Mutations in a nanobody against a 4'-phosphopantetheinyl transferase domain

The target is a 4'-phosphopantetheinyl transferase domain-containing protein from a Crocinitomicaceae bacterium.

Target sequence: MPLIQFIDKSKFNIGIWKIANHEYNPEFSRVLHPCYHADLDAYKNNFRKIQIHATKLLFEQLAPGDELYLEDDKPFIRGNEKFVSVAHTQNLVAMIIAKYPCGIDIESTKRDATQIKHKFLNDDDFTSGKSNKKLIQNWCSKEVLFKINGRKDIHFKEHLTIKKNGEFFSGYCEHPEIKFNSTIKVLNFESYFLAFNINYREEVNVIV

Starting nanobody, numbered sequentially along the chain: EVQLVESGGGLVQAGGSLRLSCVASGIDVEKASLAWYRQPPGNERDWVATITKRFTNYADSVKGRFTVSRDNAKNTLYLQMNSLEPEDTATYYCWDFLDDIWGQGTLVTVSS

Here is the predicted structure of the unmutated complex.
Amino acid sequence: MPLIQFIDKSKFNIGIWKIANHEYNPEFSRVLHPCYHADLDAYKNNFRKIQIHATKLLFEQLAPGDELYLEDDKPFIRGNEKFVSVAHTQNLVAMIIAKYPCGIDIESTKRDATQIKHKFLNDDDFTSGKSNKKLIQNWCSKEVLFKINGRKDIHFKEHLTIKKNGEFFSGYCEHPEIKFNSTIKVLNFESYFLAFNINYREEVNVIV
Amino acid sequence: EVQLVESGGGLVQAGGSLRLSCVASGIDVEKASLAWYRQPPGNERDWVATITKRFTNYADSVKGRFTVSRDNAKNTLYLQMNSLEPEDTATYYCWDFLDDIWGQGTLVTVSS
């Protein structure tokens, strides 16, 4: 079974599911759990179907008895005050479930972020603009902040700032209509960075 | 400060057994999510086994041959490796997932 990592804490849990090679084989796609076939029929891409199936299996491990549903490819938990965020690579699915607004992101350490750094870095960021790995850490931390809220008009460069905080990062969202901060953990896991927030604090701005 | 120290590696004949130890400090092995990984020579690091408070899971390649366990009094994680094969030759690491702390690794060489 491809659940390879699991954290269970009082405020959140995290799981990482590795999709086995045989699950991608079209001949073995018939072993997908039958109870998800109706939801999967909305997708034509077999690779995407396998990712969705793995996501639902992972959810059952993390939150037995709860119901995961997808709305515009975004995950939600029905009727609960729990929050969920999902990220994936080609062969991994990562999920966080928390009692607070949460996000998770997973990115290859080999990805080249130098070509796009001007799109997401601002002058206040934890910068190390020379190191590709540090650029990816910043990027996936901003993806976490974005996933916490998901407003289309949140811009990584203009509204999001990541600062170093010892072994953690401090993430700030300074959008005119929503302001919050979170502590973000970034782990080096296999050839990936895995980023997630461990808390959420909404900010109240007094006259800016 | 979290530290993990592996030991118990060595040279063993195919079909033999070894037990690896990972001594932890700065965390409670009973409550932690800990994993064994291995890196074969010239290859990427592969997941071997995970132990948490709720479950234990193994890579398909080691199921039935390897057993992960812990001794809470000694704050130590173990990997019992039986029926060893040359393909099990690797440096074995223990890893604390949440803290992102790796041990230094212990080398296991399985000769045919």

All structures and outcomes here are computed predictions, with no laboratory measurement behind them.

The Phe97Asn variant is predicted to lose a great deal of strength against the starting nanobody, the first baseline. In the binder's CDR3, Phe97 rests against target Gln5, Ile7, Ile14, Ile16, Leu187 and Leu194. With asparagine, the binder has no reliable modelled placement, probably because a small polar amide cannot fill this mostly hydrophobic patch. Phe97 stays.

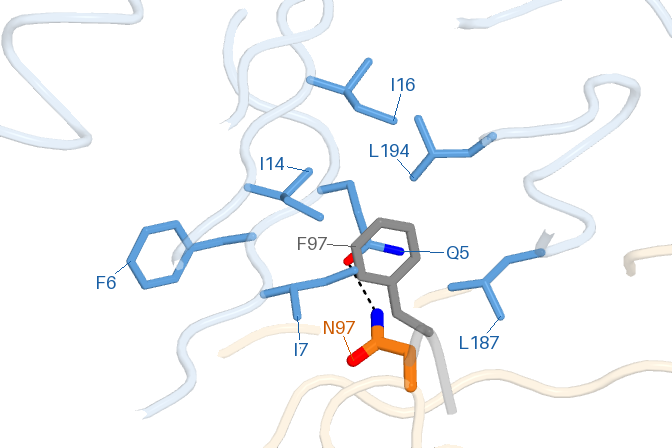
Phe97Asn near target Ile7, Ile16 and Leu187, with the old side chain in gray, the new one in orange and target residues in blue. Throughout, dashed lines are the polar contacts of just the one model drawn; the text counts only contacts that most of the models share.

With Leu98Trp, predicted binding improves greatly. Leu98, also in CDR3, touches target Ile7 and Phe196. Tryptophan keeps both, reaches Lys9, Phe12 and Lys185, and hydrogen-bonds to Lys185 through its own backbone. The broad indole ring likely covers aromatic surface and lysine carbons that leucine leaves exposed. This design becomes the baseline.

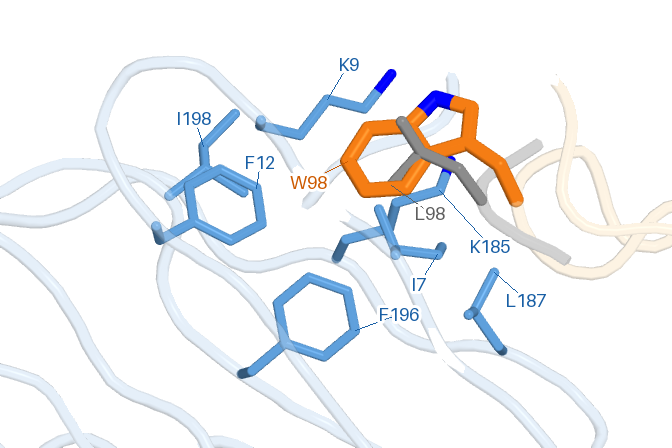
Leu98Trp with target Ile7, Lys9, Phe12, Lys185 and Phe196.

Arg54Leu leaves the nanobody about an equally good binder in the prediction. In CDR2, Arg54 lies against target Phe6 and forms a salt bridge with Asp8, whereas leucine touches Leu3 and Phe6. The binder shifts, gaining contacts through its Phe55 and Asn57 while losing hydrogen bonds from its Ser33 and Tyr37. Gains and losses may cancel, and the baseline keeps Arg54.

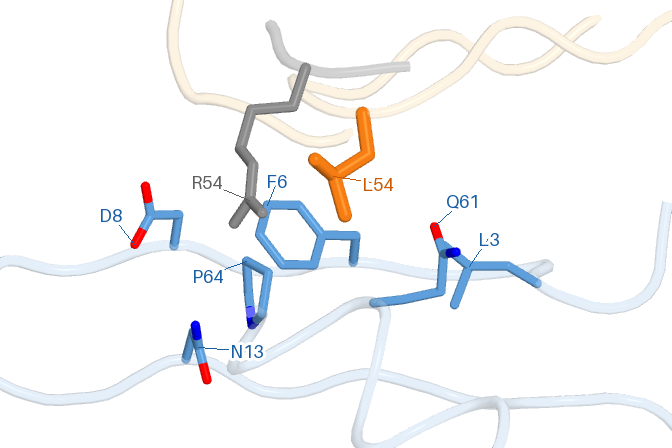
Arg54Leu with target Leu3, Phe6 and Asp8.

With Trp98Tyr, the modelled binder appears to hold the target less tightly. Tyrosine still meets target Ile7, Lys9, Lys185 and Phe196, but it loses Phe12 and the backbone hydrogen bond to Lys185. Leucine lacks these two as well, which suggests that the site rewards the full span of the indole. Trp98 stays.

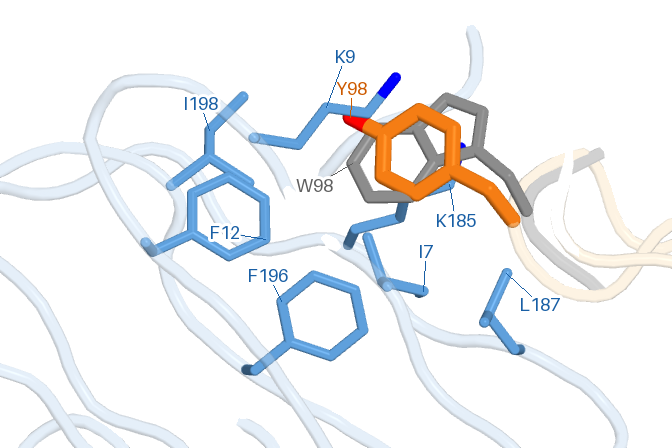
Trp98Tyr with target Ile7, Lys9, Phe12, Lys185 and Phe196.

The Ser33Asn change seems to hurt predicted binding. Ser33, in CDR1, hydrogen-bonds to target Gln5 and to the backbone of Phe6. Asparagine keeps the backbone bond and touches Ile7, but gives up the bond to Gln5. A small hydroxyl probably fits against this target strand better than a longer amide, and serine is retained.

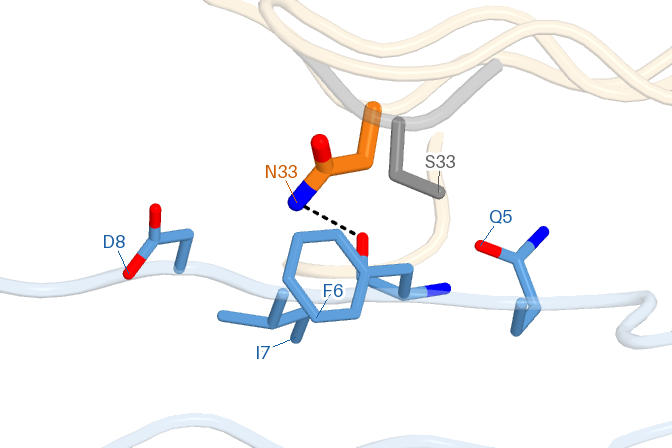
Ser33Asn with target Gln5, Phe6 and Ile7.

The interaction made by the Thr50Gln variant is predicted to be far weaker than the baseline's. Thr50, in CDR2, hydrogen-bonds to the backbone of target Ile4. Glutamine loses that bond and simply rests on Gln5, perhaps because it is too long for a position so near the target's main chain. The mutation is dropped.

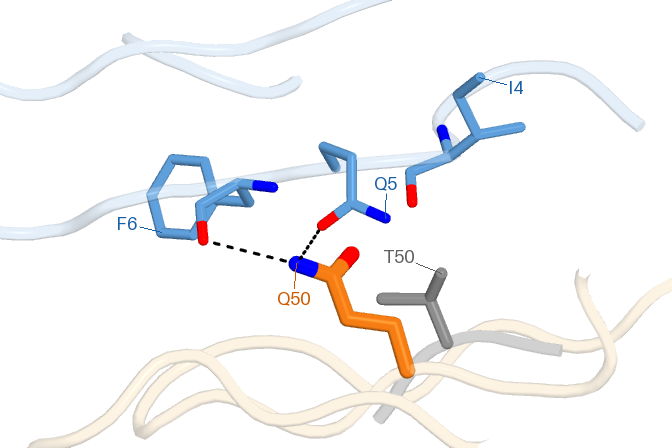
Thr50Gln with target Ile4, Gln5 and Phe6.

With Tyr58Phe, predicted binding holds roughly steady. Tyr58, in CDR2, has no consistent contact with the target, and phenylalanine only grazes target Met1. The missing hydroxyl apparently has little to do at the interface. The baseline is unchanged.

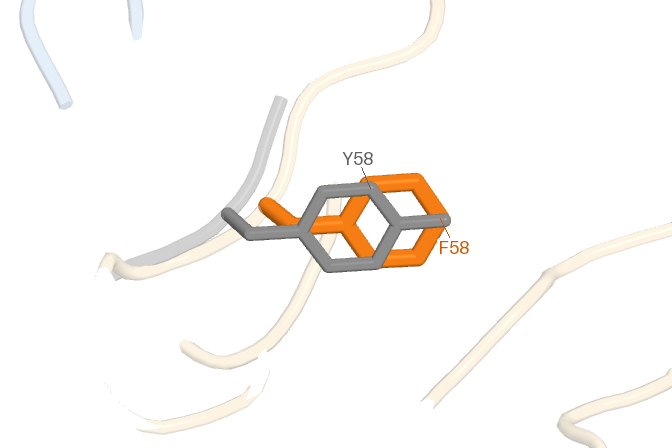
Tyr58Phe, with no target residue near enough to be drawn.

Thr50Lys leaves the nanobody a much weaker binder by prediction. Like threonine, lysine hydrogen-bonds to the backbone of target Ile4, but the whole binder moves. Its Lys53 gains a salt bridge with target Asp8 and its Phe55 gains contacts, while its Ser33 and Tyr37 lose their bonds to target Phe6 and Glu190. Taken with glutamine, this suggests that position 50 has little room for a long side chain, even one that makes the bond. Thr50 stays.

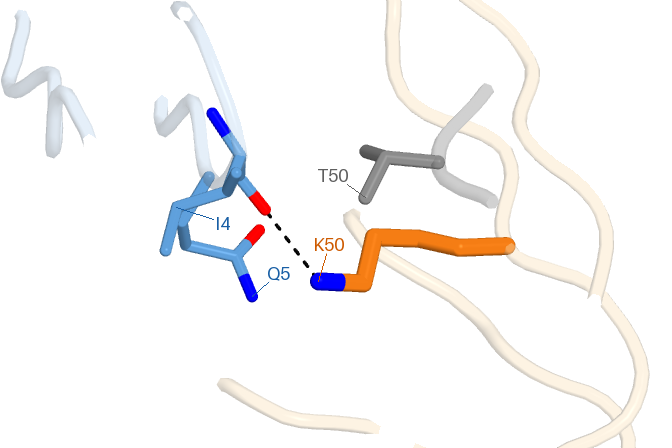
Thr50Lys with target Ile4 and Gln5.

With Asp100Gln, the binder is predicted to bind more tightly. Asp100, in CDR3, touches target Asn188 and hydrogen-bonds to both its side chain and its backbone. Glutamine keeps the touch and the backbone bond, and also lies along Leu187. Its extra carbon and neutral amide may suit a spot where a hydrophobic side chain adjoins exposed backbone. The gain comes even though binder Tyr37 loses contact with target Glu190 and binder Arg54 loses its salt bridge. Gln100 joins Trp98 in the baseline.

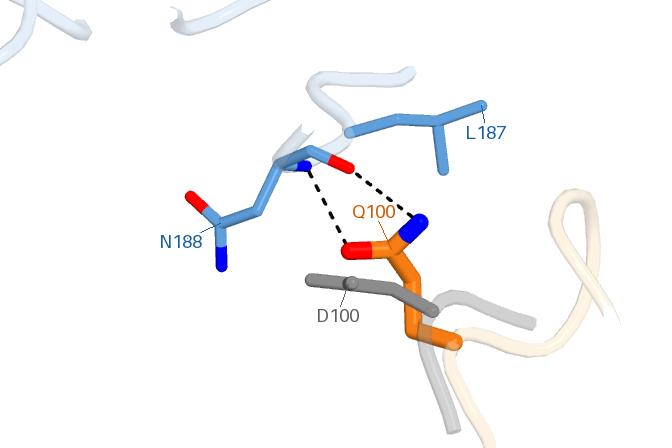
Asp100Gln with target Leu187 and Asn188.

The Gln100Leu change seems to hurt predicted binding badly. Leucine still touches target Leu187 but loses Asn188 altogether. Aspartate and glutamine both bond to the Asn188 backbone, so hydrophobic contact alone is probably a poor substitute for that polar link. Gln100 stays.

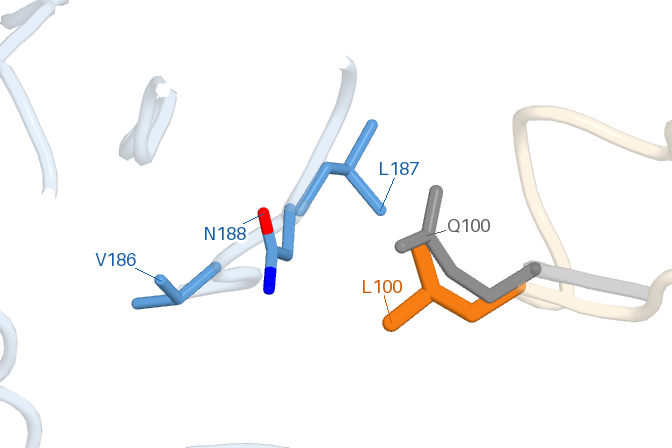
Gln100Leu with target Leu187 and Asn188.

The Asn57Leu variant gains predicted strength over the baseline. Asn57, in CDR2, hydrogen-bonds to the backbone of target Leu3, and leucine trades that bond for packing against Leu3 and Ile4. Elsewhere, binder Thr50 gains contact with target Gln5 and binder Arg54 bonds to the backbone of target Leu62, while binder Tyr37 loses a bond to Gln5. Covering two aliphatic side chains is plausibly worth more than one bond near the end of the target chain. Leu57 is carried forward.

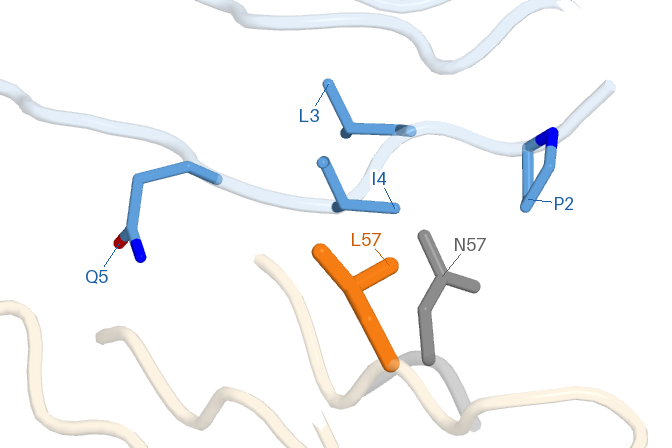
Asn57Leu with target Leu3 and Ile4.

With Thr52Pro, predicted binding weakens sharply. Both residues touch target Phe6 from CDR2, so the direct contact does not explain the loss. However, binder Thr50 loses target Gln5, and binder Arg54 loses Phe6 and its bond to the Gln61 backbone. Proline restricts the backbone and lacks threonine's hydroxyl, either of which could reshape the loop. Thr52 stays.

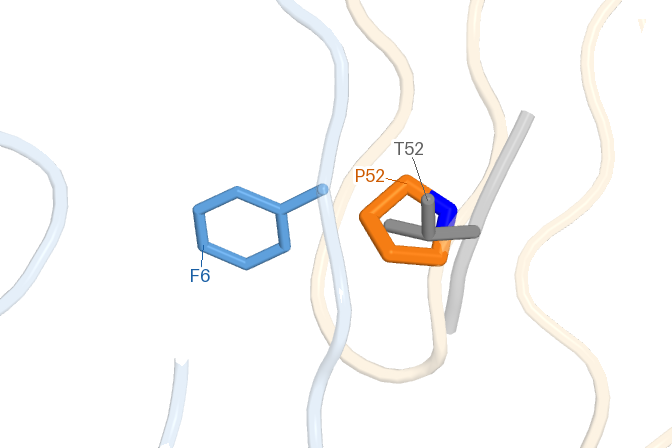
Thr52Pro with target Phe6.

Gln100Arg makes the nanobody a much weaker predicted binder. Arginine keeps target Leu187, but bonds to the backbone of Val186 and loses Asn188, while binder Thr50 loses target Gln5. As with leucine, the drop accompanies the loss of Asn188, suggesting that a hydrogen bond to another partner does not replace it. The baseline keeps glutamine.

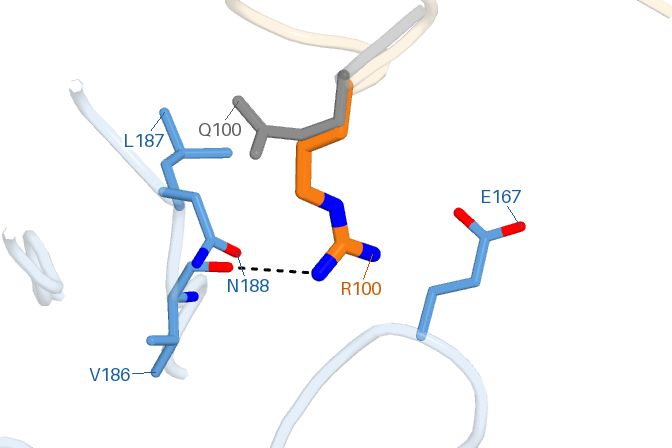
Gln100Arg with target Val186, Leu187 and Asn188.

With Thr52Asn, the modelled binder appears to bind less tightly. Asparagine touches target Phe6 as threonine does, and binder Arg54 and Phe55 gain contacts. Yet binder Ser33 and Thr50 lose their bonds to the target backbone, and framework residue Trp47 no longer packs against target Ile4. Both replacements at position 52 disturb other contacts, so threonine may help position its neighbors. It is retained.

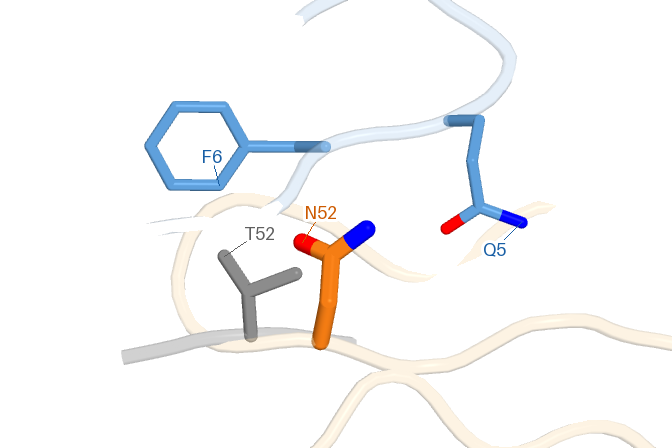
Thr52Asn with target Gln5 and Phe6.

The Leu57Phe change seems to hurt predicted binding considerably. Phenylalanine reaches target Gln5 and Phe6 as well as Leu3 and Ile4, but binder Trp47 loses its packing on Ile4, and binder Thr50 loses both Gln5 and its bond to the Ile4 backbone. The ring probably crowds out neighbors that the smaller leucine can sit beside. Leu57 stays.

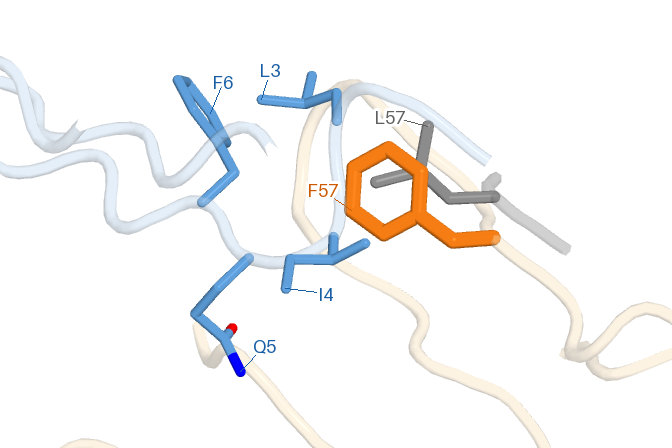
Leu57Phe with target Leu3, Ile4, Gln5 and Phe6.

The Phe97His variant loses much of the baseline's predicted strength. Phe97 here touches target Gln5, Ile7, Ile16, Leu187 and Phe189, and histidine keeps only Gln5. Binder Trp95 also loses target Phe189. Together with the asparagine result, this suggests that the patch needs a nonpolar side chain, and that a polar aromatic ring is not enough. Phe97 stays.

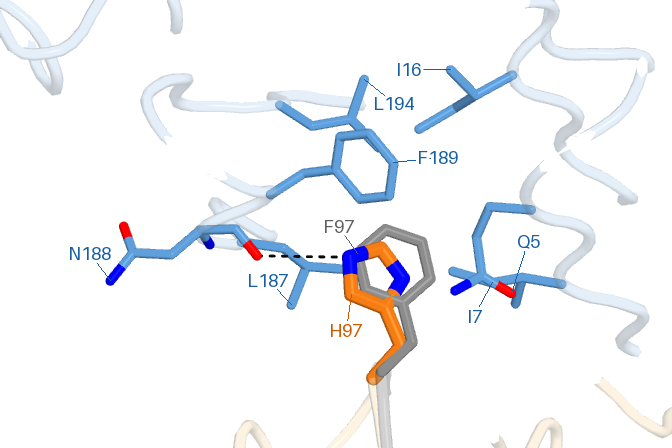
Phe97His with target Gln5, Ile7, Ile16, Leu187 and Phe189.

The best design overall is Asn57Leu + Leu98Trp + Asp100Gln. It is predicted to bind far better than the starting nanobody, with a confidently modelled interface.

Final sequence: EVQLVESGGGLVQAGGSLRLSCVASGIDVEKASLAWYRQPPGNERDWVATITKRFTLYADSVKGRFTVSRDNAKNTLYLQMNSLEPEDTATYYCWDFWDQIWGQGTLVTVSS

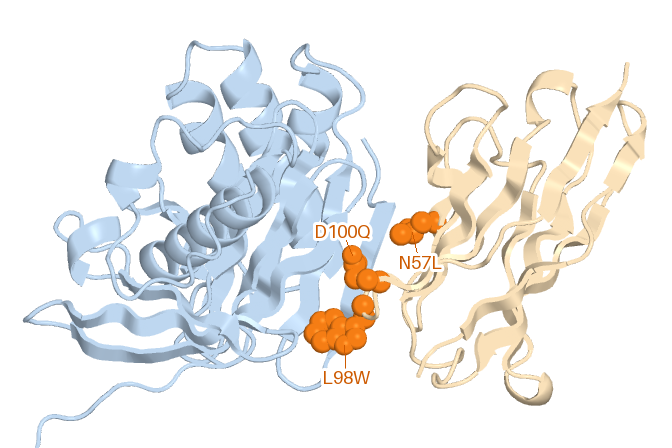
The final complex, with the target in pale blue, the binder in pale orange and the mutated side chains as orange spheres.

Against this target, the predictions favor large hydrophobic rings in CDR3: phenylalanine at binder position 97, over target Ile7, Ile16 and Leu187, and tryptophan at 98, spanning target Ile7, Phe12 and Phe196. Binder position 100 does best with glutamine, which lies along target Leu187 while bonding to the Asn188 backbone.

Along the target's N-terminal strand, the predictions favor compact hydroxyl residues, with binder Ser33 and Thr50 bonding to the target backbone and binder Thr52 beside target Phe6. A mid-sized aliphatic leucine at binder position 57 covers target Leu3 and Ile4. Binder positions 54 and 58 tolerate the one substitution tried at each. The predictions disfavor polar residues at 97, smaller side chains at 98, residues at 100 that give up target Asn188, long side chains at 50, asparagine at 33 or 52, proline at 52 and a bulky ring at 57.